Antibody Fv variants against bacteriohemerythrin

The target was bacteriohemerythrin from Clostridium acetobutylicum.

Target sequence: MFVWKDEFELGIDKIDNEHRKLFEIANKGYELLKNEFYVDKYDKIMDIIVELKEYAEFHFSEEEDYLASIGYKKLFTHKLEHDSFIKKVESFNIKEIDYDQDKYIQEMLDFVVTWIKEHILEKDREYID

Starting Fv, with heavy chain (HC) and light chain (LC) each numbered sequentially: VH: QVQLVQSGAEVKKPGASVKVSCKASGYTFTDSFMNWVRQAPRQGLEWMGMIATWSDSTRYAQKFKDRVTMTRDTSTSTVYMELSSLRSEDTAVYYCARRPLFTRRKGFDYWGQGTLVTVSS VL: DIVMTQTPLSLSVTPGQPASISCRSSESLLKYSDKNYLYWYLHKPGQPPQLLIYLASNRFSGVPDRFSGSGSGTDFTLKISRVEAEDVGVYYCMQGKGKSATFGGGTKVEIK

The predicted pose of the binder on its target:
């Protein structure tokens, strides 16, 4: 479960709102995973994971456009990190969920949330300095 | 219930601009993209672009990117589409259509009633 | 942009008979190994378009079971098992995979 903190604020409303939405999507995945009473919870969680993958792609495109608009000198390196994350997320095999679903889903959500937190704090913060 | 209510019909001269509004109700406004689709007389549906209502981020079809601007106002749950440098070929019915998050990618599930824009001399 | 090609351009159908509409995309609409980002809409005169089929084969809520979608990759089909008078209108496929959504050119369905 992710809790938004002031340290994640970059001061760019468009980007900060997109980061908040990204963690909102991830948190719905965690909420569904913890609920024992949904009959179709794994189908719902899989839909959330797909939305999270696609939203990340949308958000990175918007962030890269912003960086281009301000002439950010490390834009190319920043884009390579985004592309690497998208490739990793696209490598997740939905079919593997059939056996150890809770663990696999937990690991997928944890990877995504951890990567994004570290990316914001270590890489995105560089372009506002 | 989900409703998308658009502003009324407009008549414009070539070279003018038009701004069409789409007011949403019955759902959490910032949990969806809003898309704009138009249909000229005797033509098919044509996607113009979309806006992320939580961030104001947009994507425009290449054909319109130099003439279209989409904005939103979260305090009134309203999306706007402005098309500039109007030509007679821009005569069409303009629709807003939402694509919600969290819905298994169900496409454009609710549409506005449409706004006729007529461009004539 | 992904180009969407629909055939036929029009169909004239005797009530109660089947209809079939084809949609082909310029590149595969398959993503995440199992999801085809292909959608079908019906646009009746005087009404906004309405969603019929999402992700190639799933009927949207309230859509009669006489409508079915099938296909994968680049080739998709919408079938109406028994055309009724209320089914008259223009049918559009749409891809939702790319950065821009794109519609097919439409197929007009009429009753003869």
């Amino acid at each position: 479960m992710f809790v938004w903190k002031d340290e994640f604020e970059l001061g760019i409303d468009k980007i900060d709102n997109e980061h908040r939405k990204l963690f909102e999507i991830a948190n719905k995945g965690y909420e569904l995973l913890k609920n024992e009473f949904y009959v179709d919870k794994y189908d719902k969680i899989m839909d959330i994971i797909v939305e999270l993958k696609e939203y990340a792609e949308f958000h990175f495109s918007e962030e890269e456009d912003y960086l281009a608009s301000i002439g950010y000198k490390k834009l190319f390196t920043h884009k390579l990190e985004h592309d690497s994350f998208i490739k990793k997320v696209e490598s997740f095999n939905i079919k593997e969920i059939d056996y150890d679903q809770d663990k696999y889903i937990q690991e997928m959500l944890d990877f995504v949330v951890t990567w994004i937190k570290e990316h914001i704090l270590e890489k995105d913060r560089e372009y506002i300095d | 219930q989900v409703q998308l209510v658009q502003s009324g019909a407009e008549v414009k001269k070539p070279g003018a601009s038009v701004k069409v509004s789409c007011k949403a109700s019955g759902y959490t406004f910032t949990d969806s993209f809003m898309n704009w689709v138009r249909q000229a007389p005797r033509q098919g549906l044509e996607w113009m672009g979309m806006i992320a209502t939580w961030s104001d981020s947009t994507r425009y079809a290449q054909k319109f990117k130099d003439r279209v601007t989409m904005t939103r106002d979260t305090s009134t749950s309203t999306v706007y589409m402005e098309l500039s440098s109007l030509r007679s070929e821009d005569t069409a019915v303009y629709y807003c259509a939402r694509r919600p998050l969290f819905t298994r990618r169900k496409g454009f599930d609710y549409w506005g009633q449409g706004t006729l824009v007529t461009v004539s001399s | 942009d992904i180009v969407m090609t629909q055939t036929p351009l029009s169909l004239s159908v005797t009530p109660g008979q089947p209809a079939s509409i084809s949609c082909r995309s310029s590149e595969s609409l398959l993503k995440y190994s199992d999801k085809n980002y292909l959608y079908w809409y019906l646009h009746k005169p005087g009404q906004p378009p309405q969603l019929l089929i999402y992700l190639a084969s799933n009927r949207f809520s309230g859509v009669p079971d006489r409508f079915s979608g099938s296909g994968s990759g680049t080739d998709f089909t919408l079938k109406i098992s028994r055309v009724e008078a209320e089914d008259v209108g223009v049918y559009y496929c749409m891809q939702g995979k790319g950065k821009s959504a794109t519609f097919g050119g439409g197929t007009k369905v009429e009753i003869k």

Every structure and binding outcome described here was predicted by computation rather than measured.

1. The first variant carried HC R104L in CDR-H3, where the arginine had packed against target Asp47 and formed a salt bridge with it. It was predicted to outperform the starting design and became the incumbent, the design on which subsequent variants were built. Leucine kept the packing without the charge pair, suggesting that an aliphatic chain suited this spot better than a bulky guanidinium group.

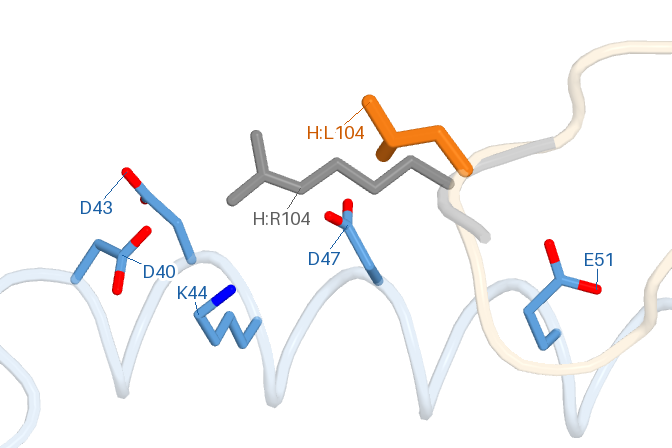
HC R104L near target Lys44, Asp47 and Glu51, with the old side chain gray, the new one orange and target residues blue. In every panel, a dashed line is a polar contact in that particular model; the text counts only contacts that most of the models share.

2. HC L101R and F102Y changed adjacent CDR-H3 residues: the leucine had rested on target Lys21, the phenylalanine on target Ile25 and Lys28. The pair was predicted to be strongly affinity-reducing. The complex could no longer be modelled reliably. Added charge and polarity may have spoiled a nonpolar contact patch, but neither substitution could be blamed individually.

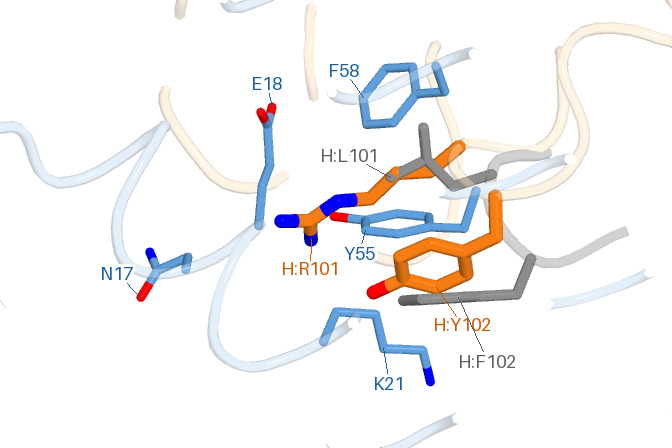
HC L101R and F102Y near target Glu18, Lys21 and Tyr55, with the old binder overlaid on the new pose.

3. HC D31K in CDR-H1 came with HC S57Q in CDR-H2. The aspartate had paired with target Lys21, close to Glu24; the serine had hydrogen-bonded to target Glu18 and touched Phe58 and Glu62. Modelled target engagement fell far below the incumbent's. No trustworthy pose emerged, leaving repulsion from target Lys21 and crowding by the longer glutamine as possible causes.

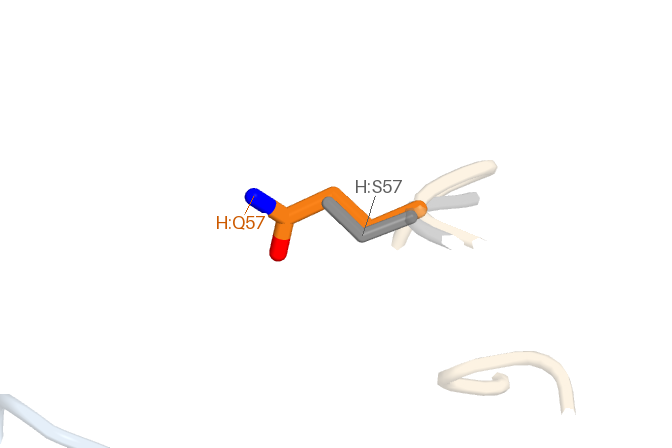
HC S57Q, with the old binder overlaid on the new pose.

4. HC R105V replaced a CDR-H3 arginine that, in this incumbent, had only packed against target Val50. The variant roughly matched the incumbent in prediction and was not kept. Valine just grazed that residue, while HC Leu104 moved from target Asp47 to Val50, Glu51 and Glu54. The neighbour's new packing may have compensated for the shorter side chain.

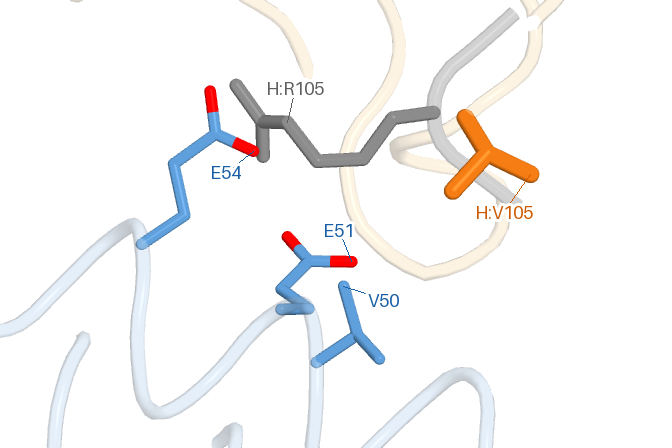
HC R105V with target Val50, Glu51 and Glu54.

5. HC L104K put a positive charge where leucine had lain against target Asp47. The substitution was computed to be about affinity-neutral, so leucine stayed. Lysine made the same packing contact without a salt bridge, and HC Lys106 gained one with target Glu51. Lysine's hydrocarbon stem probably stood in for leucine, with its charge adding little.

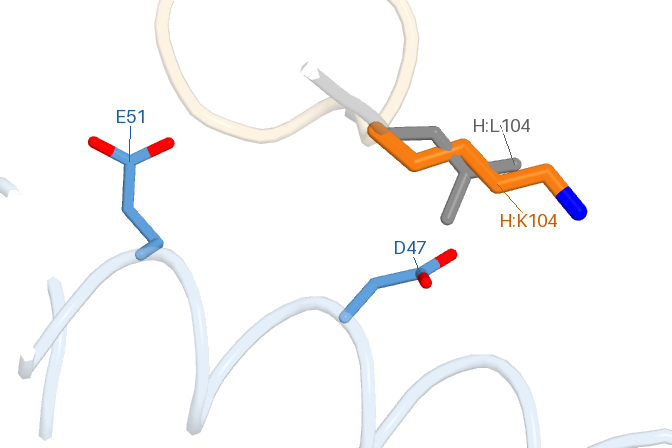
HC L104K with target Asp47 and Glu51.

6. HC F33M altered a CDR-H1 phenylalanine that had packed against target Phe58. Predicted engagement was reduced relative to the incumbent. Methionine still reached that ring, but packing was lost elsewhere, including between HC Trp54 and target Glu18 and between HC Leu101 and target Lys21. A rigid aromatic ring may have seated the surrounding loops better than a flexible thioether.

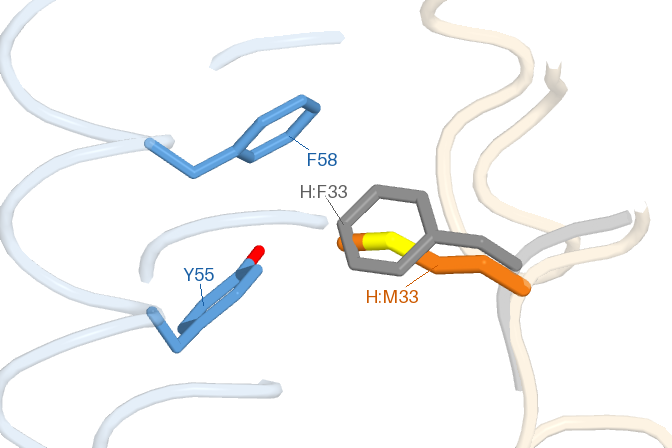
HC F33M with target Tyr55 and Phe58.

7. HC S57D changed the CDR-H2 serine that had hydrogen-bonded to target Glu18 and nestled against Phe58 and Glu62. The variant was predicted to underperform the incumbent by a wide margin. Its placement was too uncertain to assign contacts. A carboxylate between two glutamates would probably be repelled, and the site may also have lacked room for anything much larger than serine.

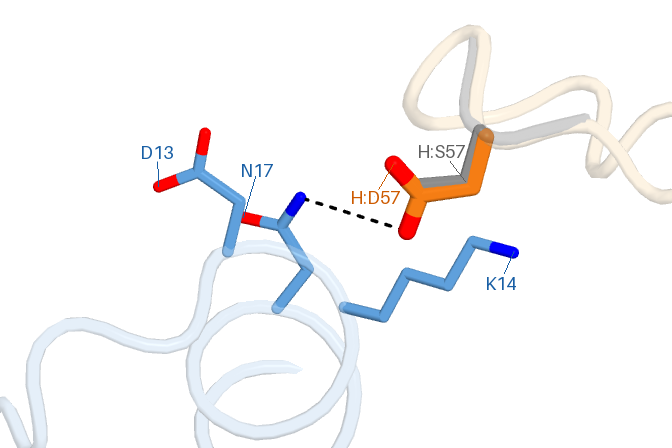
HC S57D near target Asp13, Lys14 and Asn17, with the old binder overlaid on the new pose.

8. HC T103E replaced a CDR-H3 threonine that had only brushed target Glu51. The substitution was predicted to be affinity-enhancing and joined HC Leu104 in a new incumbent. Glutamate made equally little contact, so its own interactions did not explain the gain. It may have reshaped the loop: HC Leu101 now reached target Ile25 and Tyr55, and HC Leu104 left target Asp47 and made a backbone hydrogen bond to target Glu51.

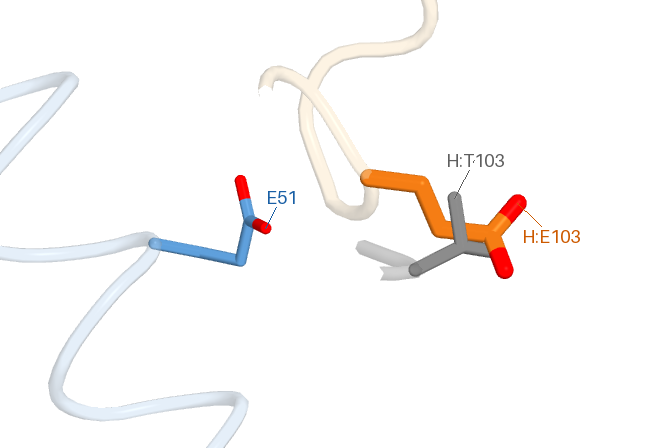
HC T103E with target Glu51.

9. HC L104R and R105T were made together. The leucine had a backbone hydrogen bond to target Glu51 and lay against Glu54 and Tyr55; the arginine had salt bridges to target Asp47 and Glu51 and touched Val50 and Glu54. Computed engagement dropped below the incumbent's. The new arginine scarcely reached target Asp47, and threonine held no stable contact, suggesting that the pair loosened this stretch of CDR-H3.

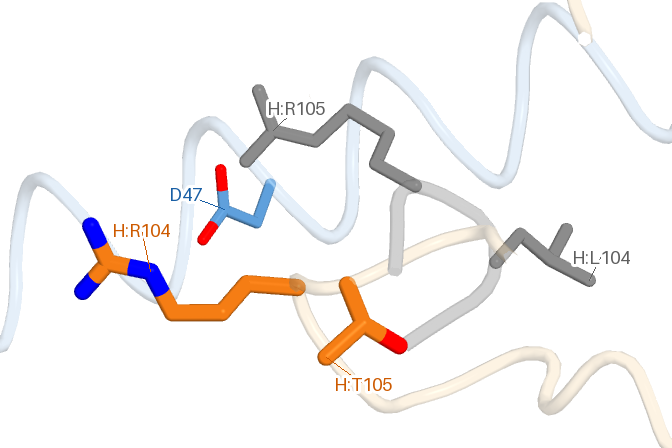
HC L104R and R105T near target Asp47, with the old binder overlaid on the new pose.

10. LC Y37K changed a CDR-L1 tyrosine that had both packed against and hydrogen-bonded to target Glu54. The prediction placed the variant far behind the incumbent. Lysine formed salt bridges with target Glu54 and Glu57 but sat near the like-charged Lys53, and HC Trp54 lost hydrogen bonds to target Asn17 and Tyr55. The new charge pairs apparently could not replace the ring's fit.

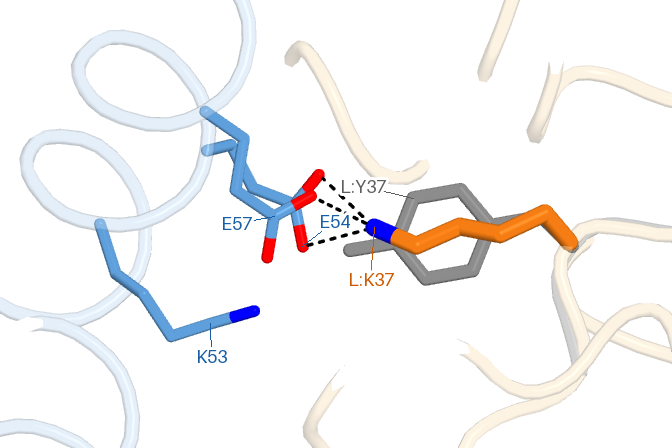
LC Y37K near target Lys53, Glu54 and Glu57, with the old binder overlaid on the new pose.

11. HC D31Q neutralised the CDR-H1 aspartate that had formed a salt bridge with target Lys21 while lying near the acidic Glu24. The substitution was modelled as affinity-reducing. Glutamine hydrogen-bonded to target Glu24, but the salt bridge was gone. That attraction probably outweighed the nearby repulsion, a reading consistent with the charge reversal in variant 3.

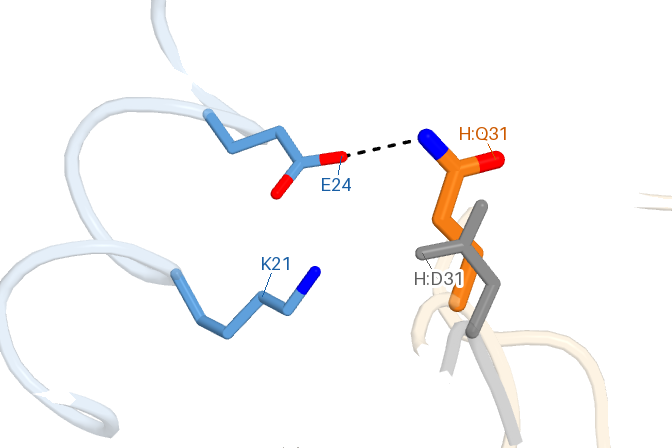
HC D31Q with target Lys21 and Glu24.

12. HC E103T and R105Y were combined in CDR-H3. The glutamate had skimmed target Glu51, while the arginine had paired with target Asp47 and Glu51 and packed against Val50 and Glu54. Predicted engagement was weaker than the incumbent's. Threonine remained a marginal contact, and tyrosine found no lasting partner. Undoing variant 8 and losing the arginine's contacts could both have contributed.

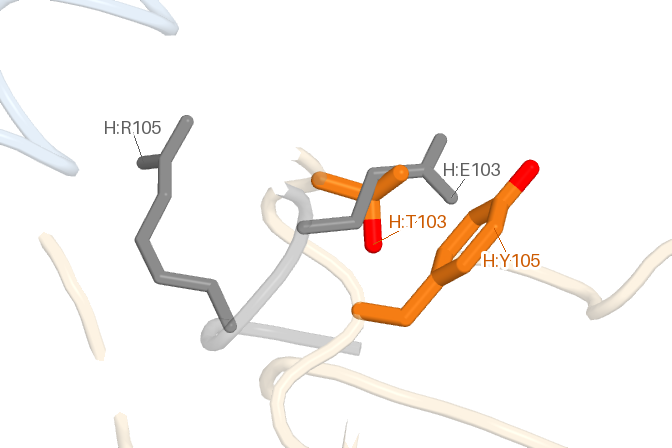
HC E103T and R105Y, with the old binder overlaid on the new pose.

13. HC L104R, now alone, replaced the leucine that had lain against target Glu54 and Tyr55 and bonded through its backbone to Glu51. The variant was computed to underperform the incumbent. Arginine kept the backbone bond and formed a salt bridge with target Glu54, but the packing disappeared and HC Arg105 lost its bridge to target Glu51. As in variant 1, leucine's fit seemed more valuable than arginine's charge.

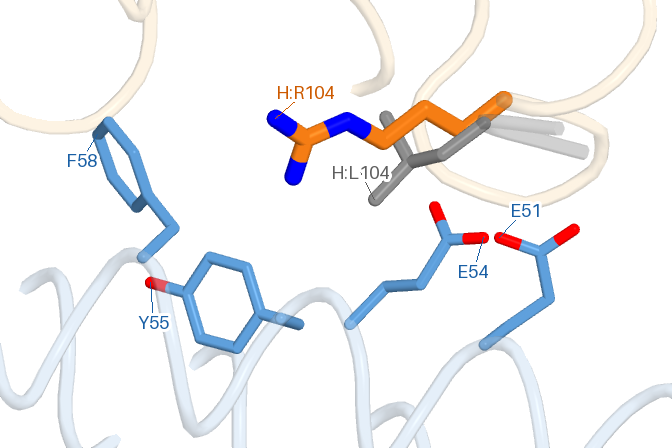
HC L104R with target Glu51, Glu54, Tyr55 and Phe58.

14. HC W54S replaced a CDR-H2 tryptophan that had touched target Asn17, Glu18, Lys21 and Tyr55, hydrogen-bonding to Tyr55 and, through its backbone, to Asn17. The substitution was predicted to be roughly affinity-neutral and was not adopted. Serine retained the backbone bond and the contact with target Lys21. New contacts from HC Phe33 to target Tyr55, and from HC Ser57 to target Phe58 and Glu62, may have offset the missing ring.

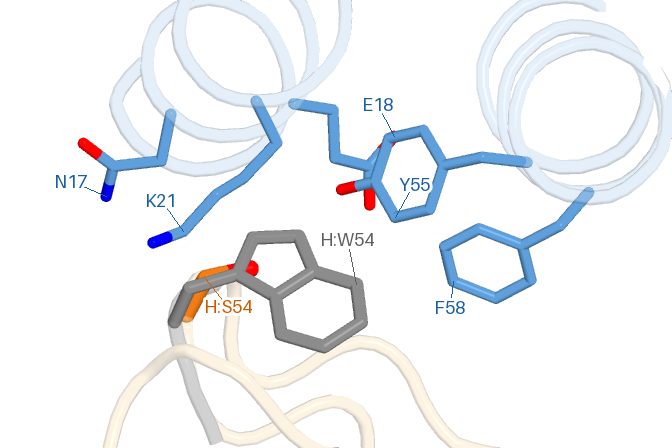
HC W54S with target Asn17, Glu18, Lys21 and Tyr55.

15. LC K31H and Y32H changed neighbours in CDR-L1. The lysine had salt bridges to target Glu54 and Glu57; the tyrosine had covered both and target Lys53, hydrogen-bonding to Glu57. Modelled engagement was reduced relative to the incumbent. LC His31 hydrogen-bonded to target Glu54, and LC His32 to target Glu57 and Glu90. Mostly uncharged histidines probably replaced the salt bridges or the tyrosine's packing poorly, though these effects could not be separated.

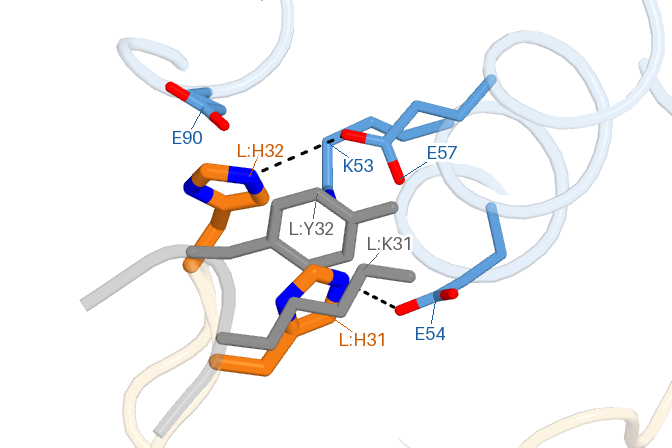
LC K31H and Y32H with target Lys53, Glu54, Glu57 and Glu90.

16. LC Y32R changed only the tyrosine that had spanned target Lys53, Glu54 and Glu57. The variant was predicted to trail the incumbent. Arginine left those residues for a salt bridge with target Glu90. A broad ring lying along the helix seemed to serve better than a charge pair off to its side.

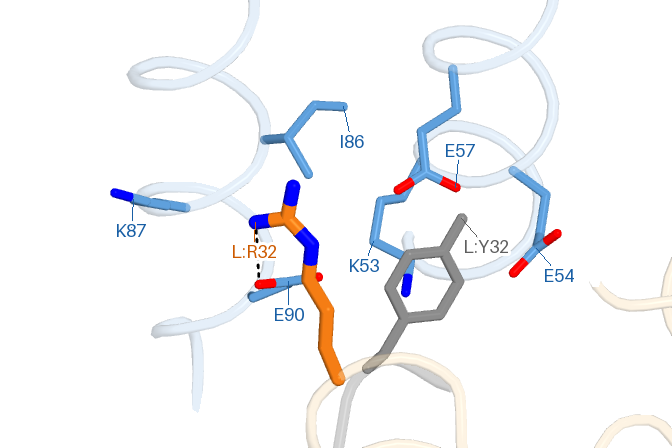
LC Y32R with target Lys53, Glu54, Glu57 and Glu90.

17. HC P100L and R105F came together in CDR-H3. The proline had no persistent target contact; the arginine had bridged to target Asp47 and Glu51 and touched Val50 and Glu54. The pair was predicted to be affinity-enhancing, and both entered the incumbent. Leucine made no stable contact either, while phenylalanine lay against target Asp47 and Val50, and HC Phe102 gained a backbone hydrogen bond to target Glu51. Aromatic packing, a backbone freed from proline, or both may have helped.

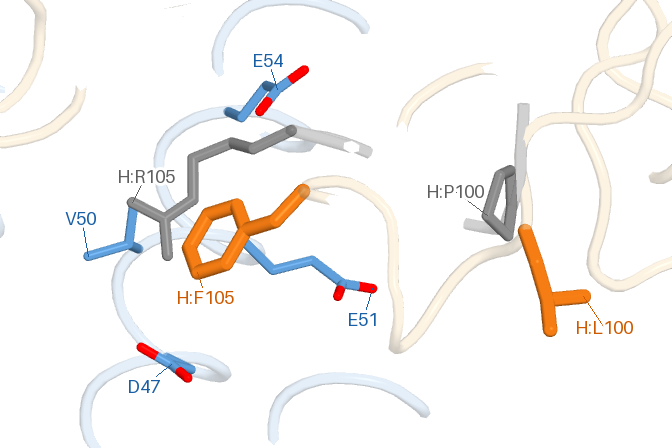
HC P100L and R105F with target Asp47, Val50, Glu51 and Glu54.

18. HC F105R was paired with LC Y32R. The phenylalanine had rested on target Asp47 and Val50; the tyrosine had covered target Val50, Lys53 and Glu54, hydrogen-bonding to Glu57 and the Glu54 backbone. Computed engagement fell sharply. HC Arg105 formed salt bridges with target Asp47 and Glu51, and LC Arg32 with target Glu57 and Glu90, while HC Ala52 and Ser57 lost contacts. Exposed salt bridges compete with water and probably could not repay the loss of both rings.

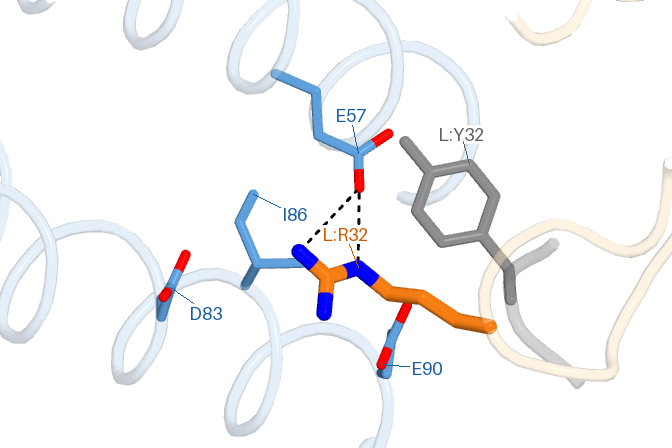
LC Y32R near target Glu57, Ile86 and Glu90, with the old binder overlaid on the new pose.

19. HC S55Y in CDR-H2 accompanied LC K35W in CDR-L1. The serine had touched target Lys14 and Glu18, hydrogen-bonding to the latter; the lysine had paired with target Asp47 and packed against Val50. The variant was predicted to underperform the incumbent severely. No dependable binding geometry was found. Either large ring might have crowded its site or removed a useful polar interaction.

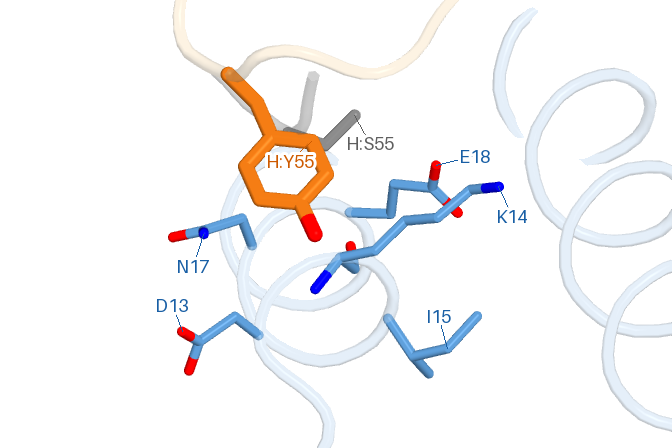
HC S55Y with target Lys14, Asn17 and Glu18.

The best design overall was variant 17, which differed from the start by HC P100L, T103E, R104L and R105F. It was predicted to bind far better than the starting Fv, and its interface was modelled with confidence.

Final sequence: VH: QVQLVQSGAEVKKPGASVKVSCKASGYTFTDSFMNWVRQAPRQGLEWMGMIATWSDSTRYAQKFKDRVTMTRDTSTSTVYMELSSLRSEDTAVYYCARRLLFELFKGFDYWGQGTLVTVSS VL: DIVMTQTPLSLSVTPGQPASISCRSSESLLKYSDKNYLYWYLHKPGQPPQLLIYLASNRFSGVPDRFSGSGSGTDFTLKISRVEAEDVGVYYCMQGKGKSATFGGGTKVEIK

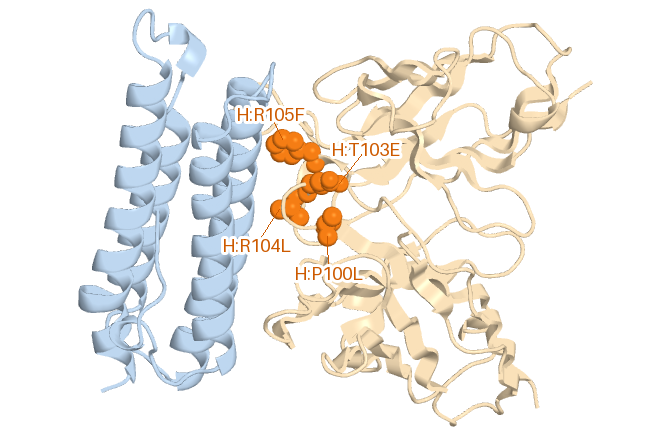
The whole final complex, with the target pale blue, the binder pale orange and side chains that differ from the start as orange spheres.

Against this target, the predictions favoured a CDR-H3 that packed nonpolar side chains onto the helices despite their many acidic residues. HC Leu101 met target Lys21, HC Phe102 covered target Glu24, Ile25 and Lys28, and HC Leu104 lay against target Glu51, which also accepted backbone hydrogen bonds from the loop. HC Phe105 covered target Asp47 and Val50, though its benefit was seen only alongside HC Leu100. Glutamate was preferred to threonine at HC 103, probably for an indirect reason.

Elsewhere, the models favoured aromatic rings at HC 33, against target Phe58, and at LC 32 and 37, where tyrosines combined packing with hydrogen bonds around target Glu54 and Glu57. They also favoured an acid at HC 31 facing target Lys21, and a small hydroxyl side chain at HC 57 between target Glu18 and Glu62. HC Ser55, LC Lys31 and LC Lys35 seemed worth keeping, although, like HC Leu101 and Phe102, they were changed only in pairs. HC Trp54 tolerated serine despite its extensive contacts.

The predictions argued against putting acid or bulk in place of the contacting CDR-H2 serines, and against trading well-seated packing residues for extra salt bridges, particularly at HC 104, LC 32 and LC 37.